User: A loop of my target carries an asparagine that both chains of my antibody Fv reach toward. The target is a type II toxin-antitoxin system PemK/MazF family toxin from Chloroflexota.

Target: MVSLVARHSGAERLTMVGDIVILPFPYADSADAKPRPTVLLADVGNGRYADWIVCPVTTSKIPHLRAIPISPADLLAGSLDPDSKVRPDRLATLAESRFGNTVARLTDAKLAEILAAVRSQF

Starting Fv: VH: EVQLVESGGGLVQPGGSLRLSCAASGFSISDVRMHWVRQAPGKGLEWVAEFDYDKGTTYYADSVKGRFTISADTSKNTAYLQMNSLRAEDTAVYYCARSVLRRDIVPYGYVIDYWGQGTLVTVSS VL: DIQMTQSPSSLSASVGDRVTITCRASQSVMNLLAWYQQKPGKAPKLLIYSASSLQSGVPSRFSGSRSGTDFTLTISSLQPEDFATYYCQQSFSPPYTFGQGTKVEIK

Predicted complex (target, then binder):
Amino acid sequence: MVSLVARHSGAERLTMVGDIVILPFPYADSADAKPRPTVLLADVGNGRYADWIVCPVTTSKIPHLRAIPISPADLLAGSLDPDSKVRPDRLATLAESRFGNTVARLTDAKLAEILAAVRSQF
Amino acid sequence: EVQLVESGGGLVQPGGSLRLSCAASGFSISDVRMHWVRQAPGKGLEWVAEFDYDKGTTYYADSVKGRFTISADTSKNTAYLQMNSLRAEDTAVYYCARSVLRRDIVPYGYVIDYWGQGTLVTVSS
Amino acid sequence: DIQMTQSPSSLSASVGDRVTITCRASQSVMNLLAWYQQKPGKAPKLLIYSASSLQSGVPSRFSGSRSGTDFTLTISSLQPEDFATYYCQQSFSPPYTFGQGTKVEIK
């Protein structure tokens, strides 16, 4: 039995769960979204339009209880700035048409850790 | 062989309009991002516009928003820059360029790897 | 917009000299920075992409490096054909701004 959950058509998808892409990420306390590295968590499009659940990466020195550090060992490809951390508590749904360059890709283990942290908030 | 050939430059009065063309060969413009970059005489490079055919997205420098429109015709493998309400400060050599996705190194991203030779636009009364 | 500030604006050097050009971004652009060479009357040519990756066909005397928001283009032994103006460009977010350029003159 083959599951069809969240699969994109075609064998050469540029955009995959666990990619980190640059996009203007909205914050609740800002009138304008700022470009930043952002983790792709789930494709939630309706087959016609690609929409993704995402969460941002920050280098902020402000402590956050839920932030998850990302080290070079957590990346299959690419790199992030030093002291990068994911905010799994800052979720958004954004269109793939707004995505910029892909800067990194997470290991499966790190992606699983981030997804568990997202789920733990409910 | 990759080639980009700009055309359509010339002398135009302030407030006038002009359409630049960029004929591409050796690749499909639907597989890349197309850019316009300009250089005023004796000055540096200024990025003007980007078009991504696959995503249907465009971006513009603030200095040209609302006046310039980048577009493409894939059947002719040609990109265009429609320039309206031209001003003297728009006087420049206009280059078209392509950017290609580099996946063989990190970060994965689009890099401008080929430029045309440019076409001169002069806005003067 | 992300400002890219190059220094110096111009320099004069002798054949064989080590030349260093710097570019500072007004915020992190990660490694999304390219270096271009432009000779008089010609279109720009890509030298370095992703901060430090050498474009195919570019001589190995050219190299790029990054320290935070500071980027450096180095020519290890300047040649007569390296007389040109050099530009950095960020590709982190549109508008994809260039530095103002560095003119390299051979003494």

How does the antibody sit on it?

Model: All the structures and binding effects here are computed, and none is measured. H: and L: mark the heavy and light chains, each numbered sequentially; unprefixed residues are the target's. The asparagine is Asn101. CDR-H3 lies along its loop and the following strand, CDR-L1 sits near Asp81, and CDR-L3 covers Ile22 and Pro35. Each design is compared with the baseline, the best so far.

User: In CDR-H1, H:Asp31 has no steady target contact. Does editing H: aspartate 31 to serine make a weaker or stronger partner?

Model: Neither, by prediction. Serine finds no lasting contact either, so this charge probably matters little.

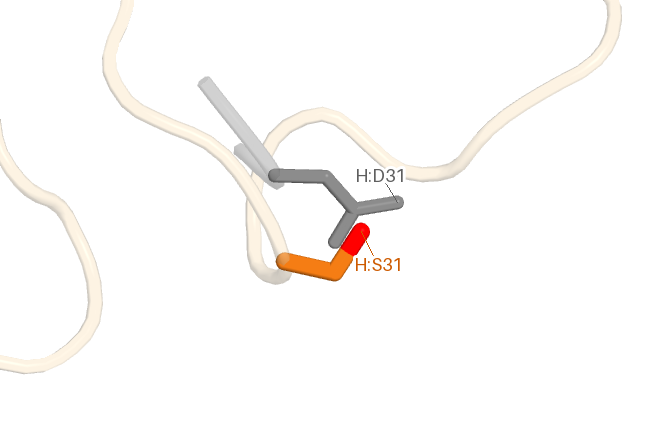
H: aspartate 31 to serine, with no target residue near enough to draw; close-ups show old side chains gray, new ones orange and target residues blue. These views use one predicted model apiece and draw its polar contacts as dashes; the description keeps to bonds found in a majority of the models.

User: L:Ser28 in CDR-L1 hydrogen-bonds to Asp81. Is the design with L: serine 28 to glutamine a stronger binder than the baseline?

Model: No, it is predicted to be far weaker. The model finds no reliable pose. Glutamine can also donate hydrogen bonds, so the contacts leave the drop unexplained.

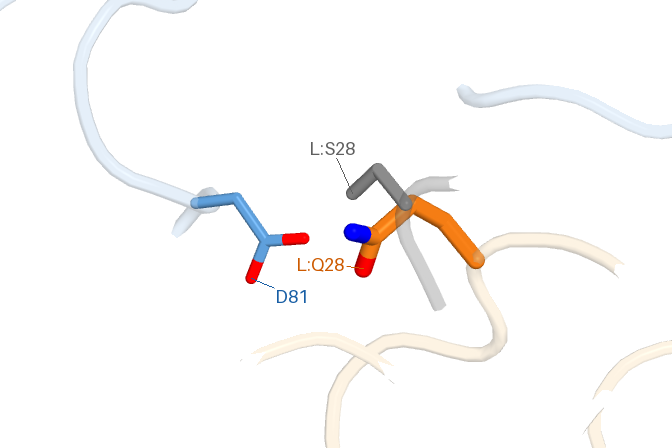
L: serine 28 to glutamine, with Asp81.

User: The backbone of L:Ser91 in CDR-L3 hydrogen-bonds to Asn101. After L: serine 91 to aspartate, does the antibody bind more or less avidly?

Model: Predicted binding looks unchanged. That bond survives, presumably because it needs no particular side chain, although the pose shifts and H:Lys55 loses its hydrogen bond to the Phe99 backbone.

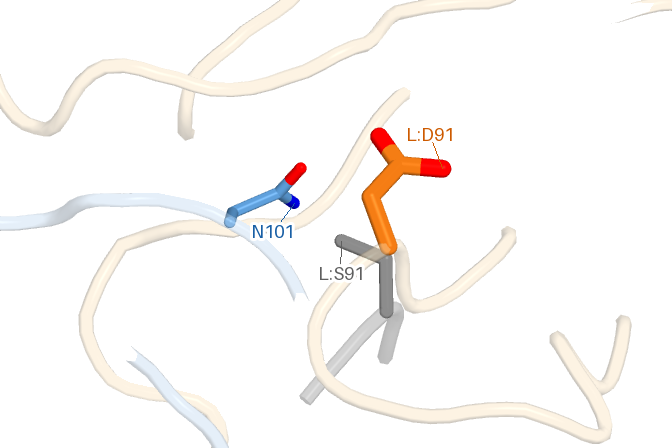
L: serine 91 to aspartate, with Asn101.

User: H:Arg103 in CDR-H3 rests against Leu14. Would H: arginine 103 to tryptophan be expected to raise or lower binding?

Model: Lower it sharply, most likely. No dependable pose emerges. Tryptophan might seem a good match for leucine, but its rigid rings may not fit where a flexible, charged chain does.

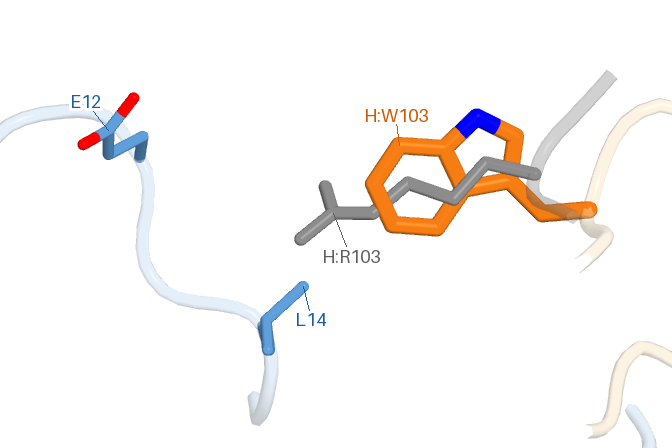
H: arginine 103 to tryptophan, laid onto the earlier design's pose, with Glu12 and Leu14.

User: H:Tyr110, also in CDR-H3, hydrogen-bonds to Asn101 through its backbone. Would the design with H: tyrosine 110 to phenylalanine outcompete the baseline?

Model: Plausibly not; they are modelled as evenly matched. Phenylalanine only grazes Asn101, and in the shifted pose H:Arg103 leaves Leu14 and H:Tyr108 stops packing against Thr102. Those contacts and the hydroxyl seem dispensable here.

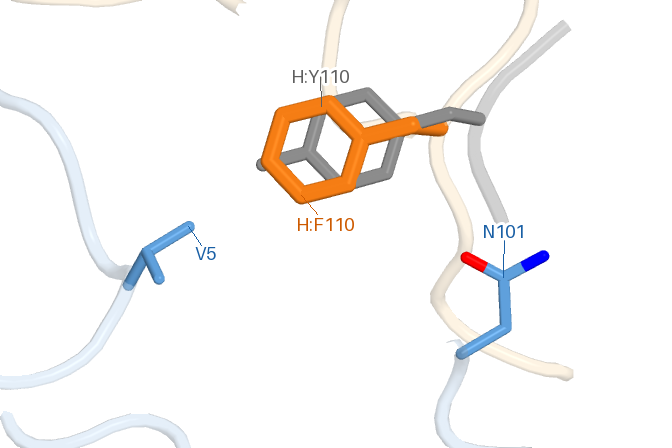
H: tyrosine 110 to phenylalanine, with Val5 and Asn101.

User: L:Phe92 in CDR-L3 lies against Ile22 and Pro35. Does L: phenylalanine 92 to tryptophan make a weaker or stronger partner?

Model: Much weaker, the prediction suggests, and the complex has no trustworthy pose. These nonpolar strand residues suit a phenyl ring and may leave too little room for an indole.

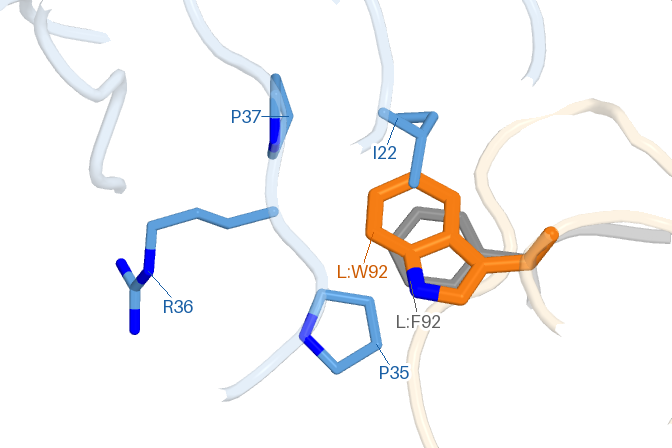
L: phenylalanine 92 to tryptophan, with Ile22, Pro35, Arg36 and Pro37.

User: H:Val106 in CDR-H3 touches Ala77 and Gly78. Does H: valine 106 to asparagine give a stronger binder?

Model: Yes, stronger by prediction, and this design becomes the baseline. Asparagine lies against Gly78 and Ser79, and the pose shifts. H:Arg33 gains a hydrogen bond to Asn101, while H:Lys55 loses Phe99, H:Arg103 loses Leu14, and H:Tyr108 gives up its backbone hydrogen bond with Thr102. A polar amide may suit this small-residue loop, though the gain could equally come from the repositioning.

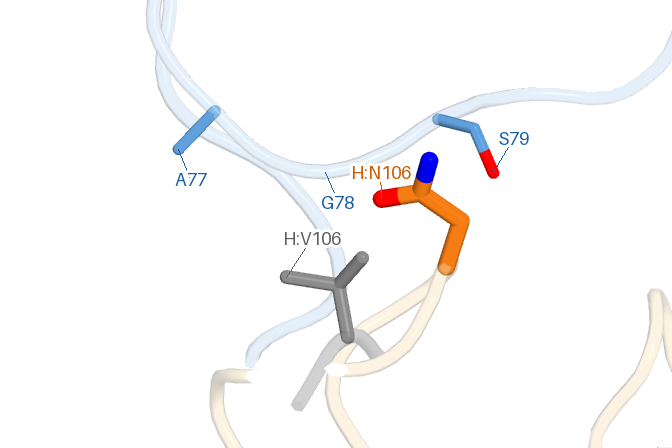
H: valine 106 to asparagine, with Ala77, Gly78 and Ser79.

User: Nearby, H:Gly109 just brushes Thr102. After H: glycine 109 to glutamate, is binding more or less avid?

Model: More avid, the model suggests, so this edit joins the baseline. Glutamate holds no steady target contact and H:Asn106 loses Gly78, so the contacts don't explain the gain. Replacing glycine might stiffen CDR-H3, but that is conjecture.

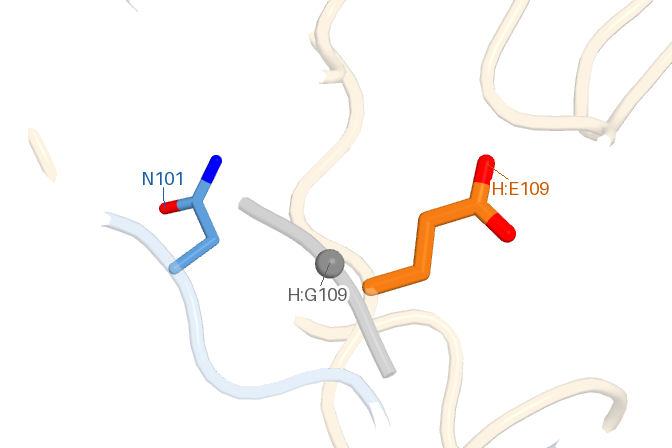
H: glycine 109 to glutamate, with Asn101.

User: H:Tyr108 now spreads over Ala77, Gly78, Thr102, Val103 and Ala104. Would H: tyrosine 108 to valine raise or lower binding?

Model: It is expected to lower it, so tyrosine stays. Valine makes only glancing contact with Thr102 and Val103. Spanning the loop and the neighboring strand probably takes a broad ring.

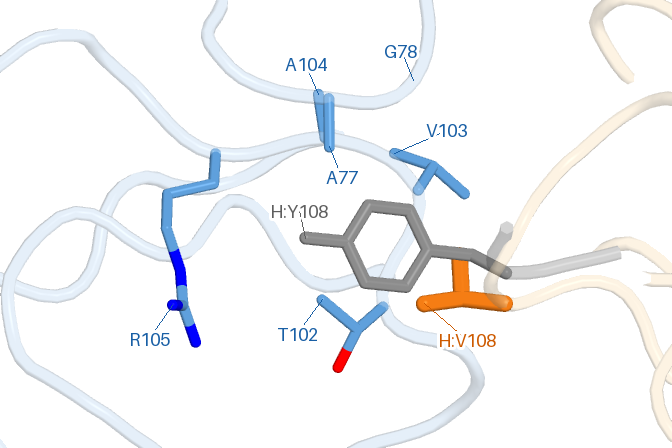
H: tyrosine 108 to valine, with Ala77, Gly78 and Thr102 through Arg105.

User: L:Ser93 in CDR-L3 sits against Pro35. Would the design with L: serine 93 to tyrosine outcompete the baseline?

Model: Yes, it is predicted to, and it becomes the new baseline. With a shift in pose, tyrosine keeps Pro35, adds Ile22, Pro24 and Gly100, and hydrogen-bonds to the Arg98 backbone. Its ring likely covers nonpolar surface beyond serine's reach, while its hydroxyl provides a polar anchor.

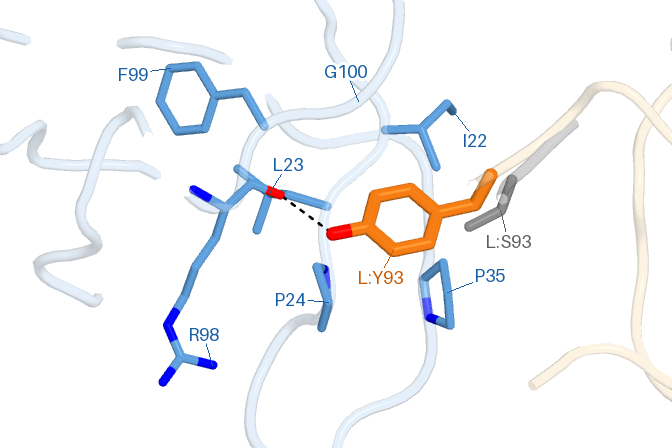
L: serine 93 to tyrosine, with Ile22 through Pro24, Pro35 and Arg98 through Gly100.

User: H:Tyr59 in CDR-H2 hydrogen-bonds to the Phe99 backbone. Does H: tyrosine 59 to asparagine make a weaker or stronger partner?

Model: Apparently neither, as modelled, so the baseline stands. The shorter asparagine has no stable target contact, which suggests that this bond contributes little overall.

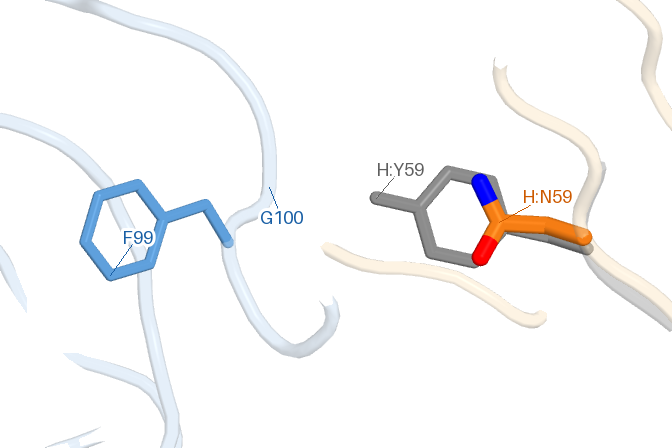
H: tyrosine 59 to asparagine, with Phe99 and Gly100.

User: H:Tyr53, also in CDR-H2, leans on Leu4 and Arg7. Does H: tyrosine 53 to glutamate give a stronger binder?

Model: No, a computed equivalent. The pose shifts, and glutamate settles on nothing, forming no steady salt bridge with Arg7. The target's N-terminal stretch may be too mobile to offer much grip.

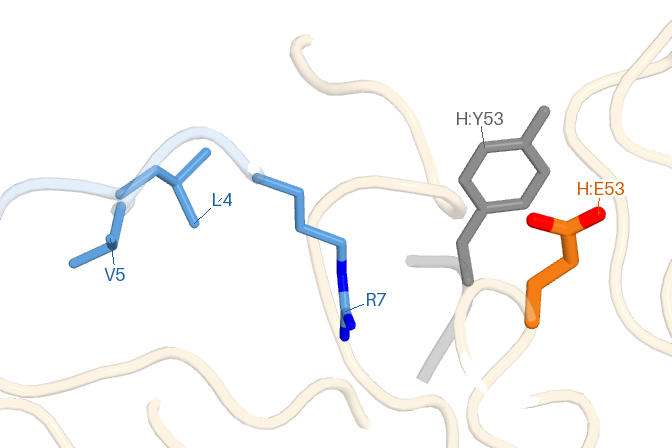
H: tyrosine 53 to glutamate, with Leu4, Val5 and Arg7.

User: In this baseline, L:Ser28 hardly reaches Asp81. After L: serine 28 to arginine, is binding more or less avid?

Model: Neither; the prediction looks unchanged. Arginine forms a salt bridge with Asp81, and L:Phe92 picks up Arg36. An exposed ion pair may only repay the cost of shedding water. Since arginine fits, length alone is unlikely to explain the glutamine result, though that comes from a different baseline.

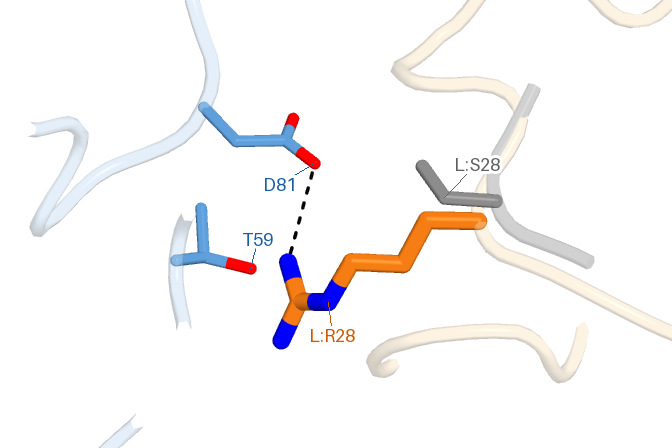
L: serine 28 to arginine, with Thr59 and Asp81.

User: H:Tyr108 still covers Ala77, Gly78 and Thr102 through Ala104. Would H: tyrosine 108 to tryptophan raise or lower binding?

Model: It is expected to leave binding about the same. Tryptophan trades Gly78 for Arg105 and keeps the rest, while H:Pro107 gains Ala77. Either large ring seems able to cover what valine cannot.

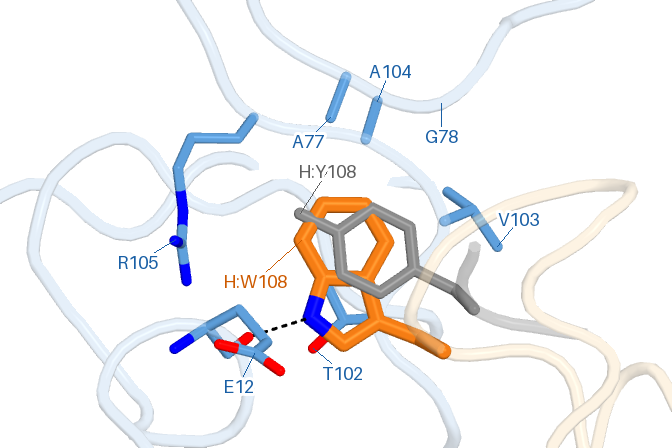
H: tyrosine 108 to tryptophan, with Glu12, Ala77, Gly78 and Thr102 through Arg105.

User: With L:Ser28 still only skimming Asp81, would the design with L: serine 28 to threonine outcompete the baseline?

Model: Plausibly not; the predictions are level. Threonine hydrogen-bonds to Asp81, and framework residue H:Tyr80 gains contact with Val2. Another partner for Asp81 may add little because L:Arg66 already pairs with it.

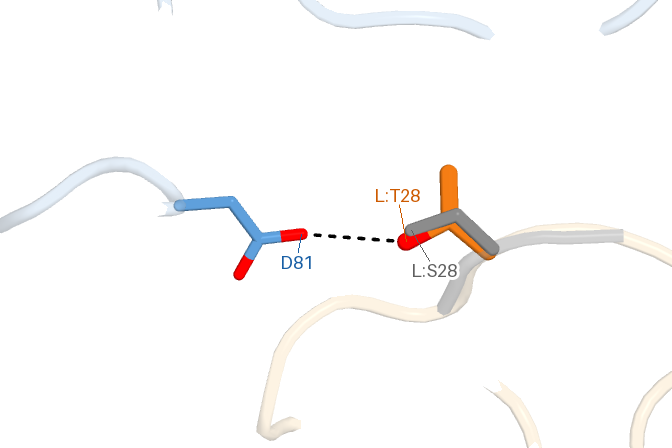
L: serine 28 to threonine, with Asp81.

User: Which design is best overall?

Model: The one carrying H: valine 106 to asparagine, H: glycine 109 to glutamate and L: serine 93 to tyrosine. It is predicted to bind far better than the start, with a confidently modelled interface.

Final Fv: VH: EVQLVESGGGLVQPGGSLRLSCAASGFSISDVRMHWVRQAPGKGLEWVAEFDYDKGTTYYADSVKGRFTISADTSKNTAYLQMNSLRAEDTAVYYCARSVLRRDINPYEYVIDYWGQGTLVTVSS VL: DIQMTQSPSSLSASVGDRVTITCRASQSVMNLLAWYQQKPGKAPKLLIYSASSLQSGVPSRFSGSRSGTDFTLTISSLQPEDFATYYCQQSFYPPYTFGQGTKVEIK

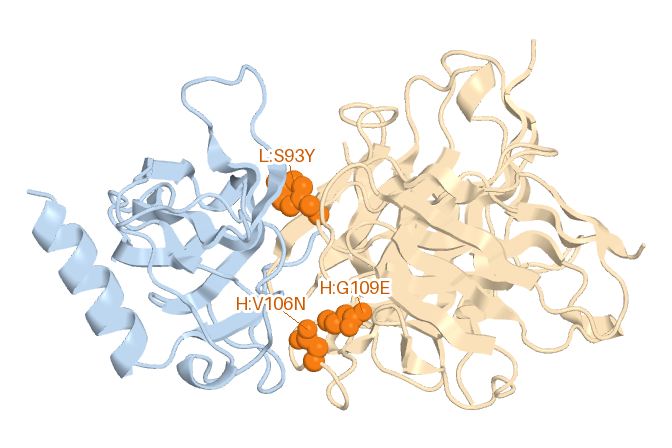
The final complex, with the target pale blue, the antibody pale orange and side chains that differ from the start as orange spheres.

User: So what does this target want from a binder?

Model: The predictions favor aromatic rings on two patches. Around Ile22, Pro24 and Pro35, they favor L:Phe92 beside L:Tyr93, which also bonds to the Arg98 backbone. Across Ala77 and Thr102 through Ala104, they favor tyrosine or tryptophan at H:108. In the same CDR, they prefer H:Asn106 and H:Glu109, for less certain reasons.

H:Arg33 bonds to Asn101, L:Gln27 to the Pro35 backbone and framework L:Arg66 to Asp81, while L:Met30 covers Leu80 and Val103, though no edit tests these residues. Extra bonds from L:28 to Asp81 bring no predicted gain, and H:31, H:53, H:59, L:91 and H:110 each tolerate the substitution tried. The predictions argue against valine at H:108 and, in the starting design, strongly against tryptophan at L:92 or H:103 and glutamine at L:28.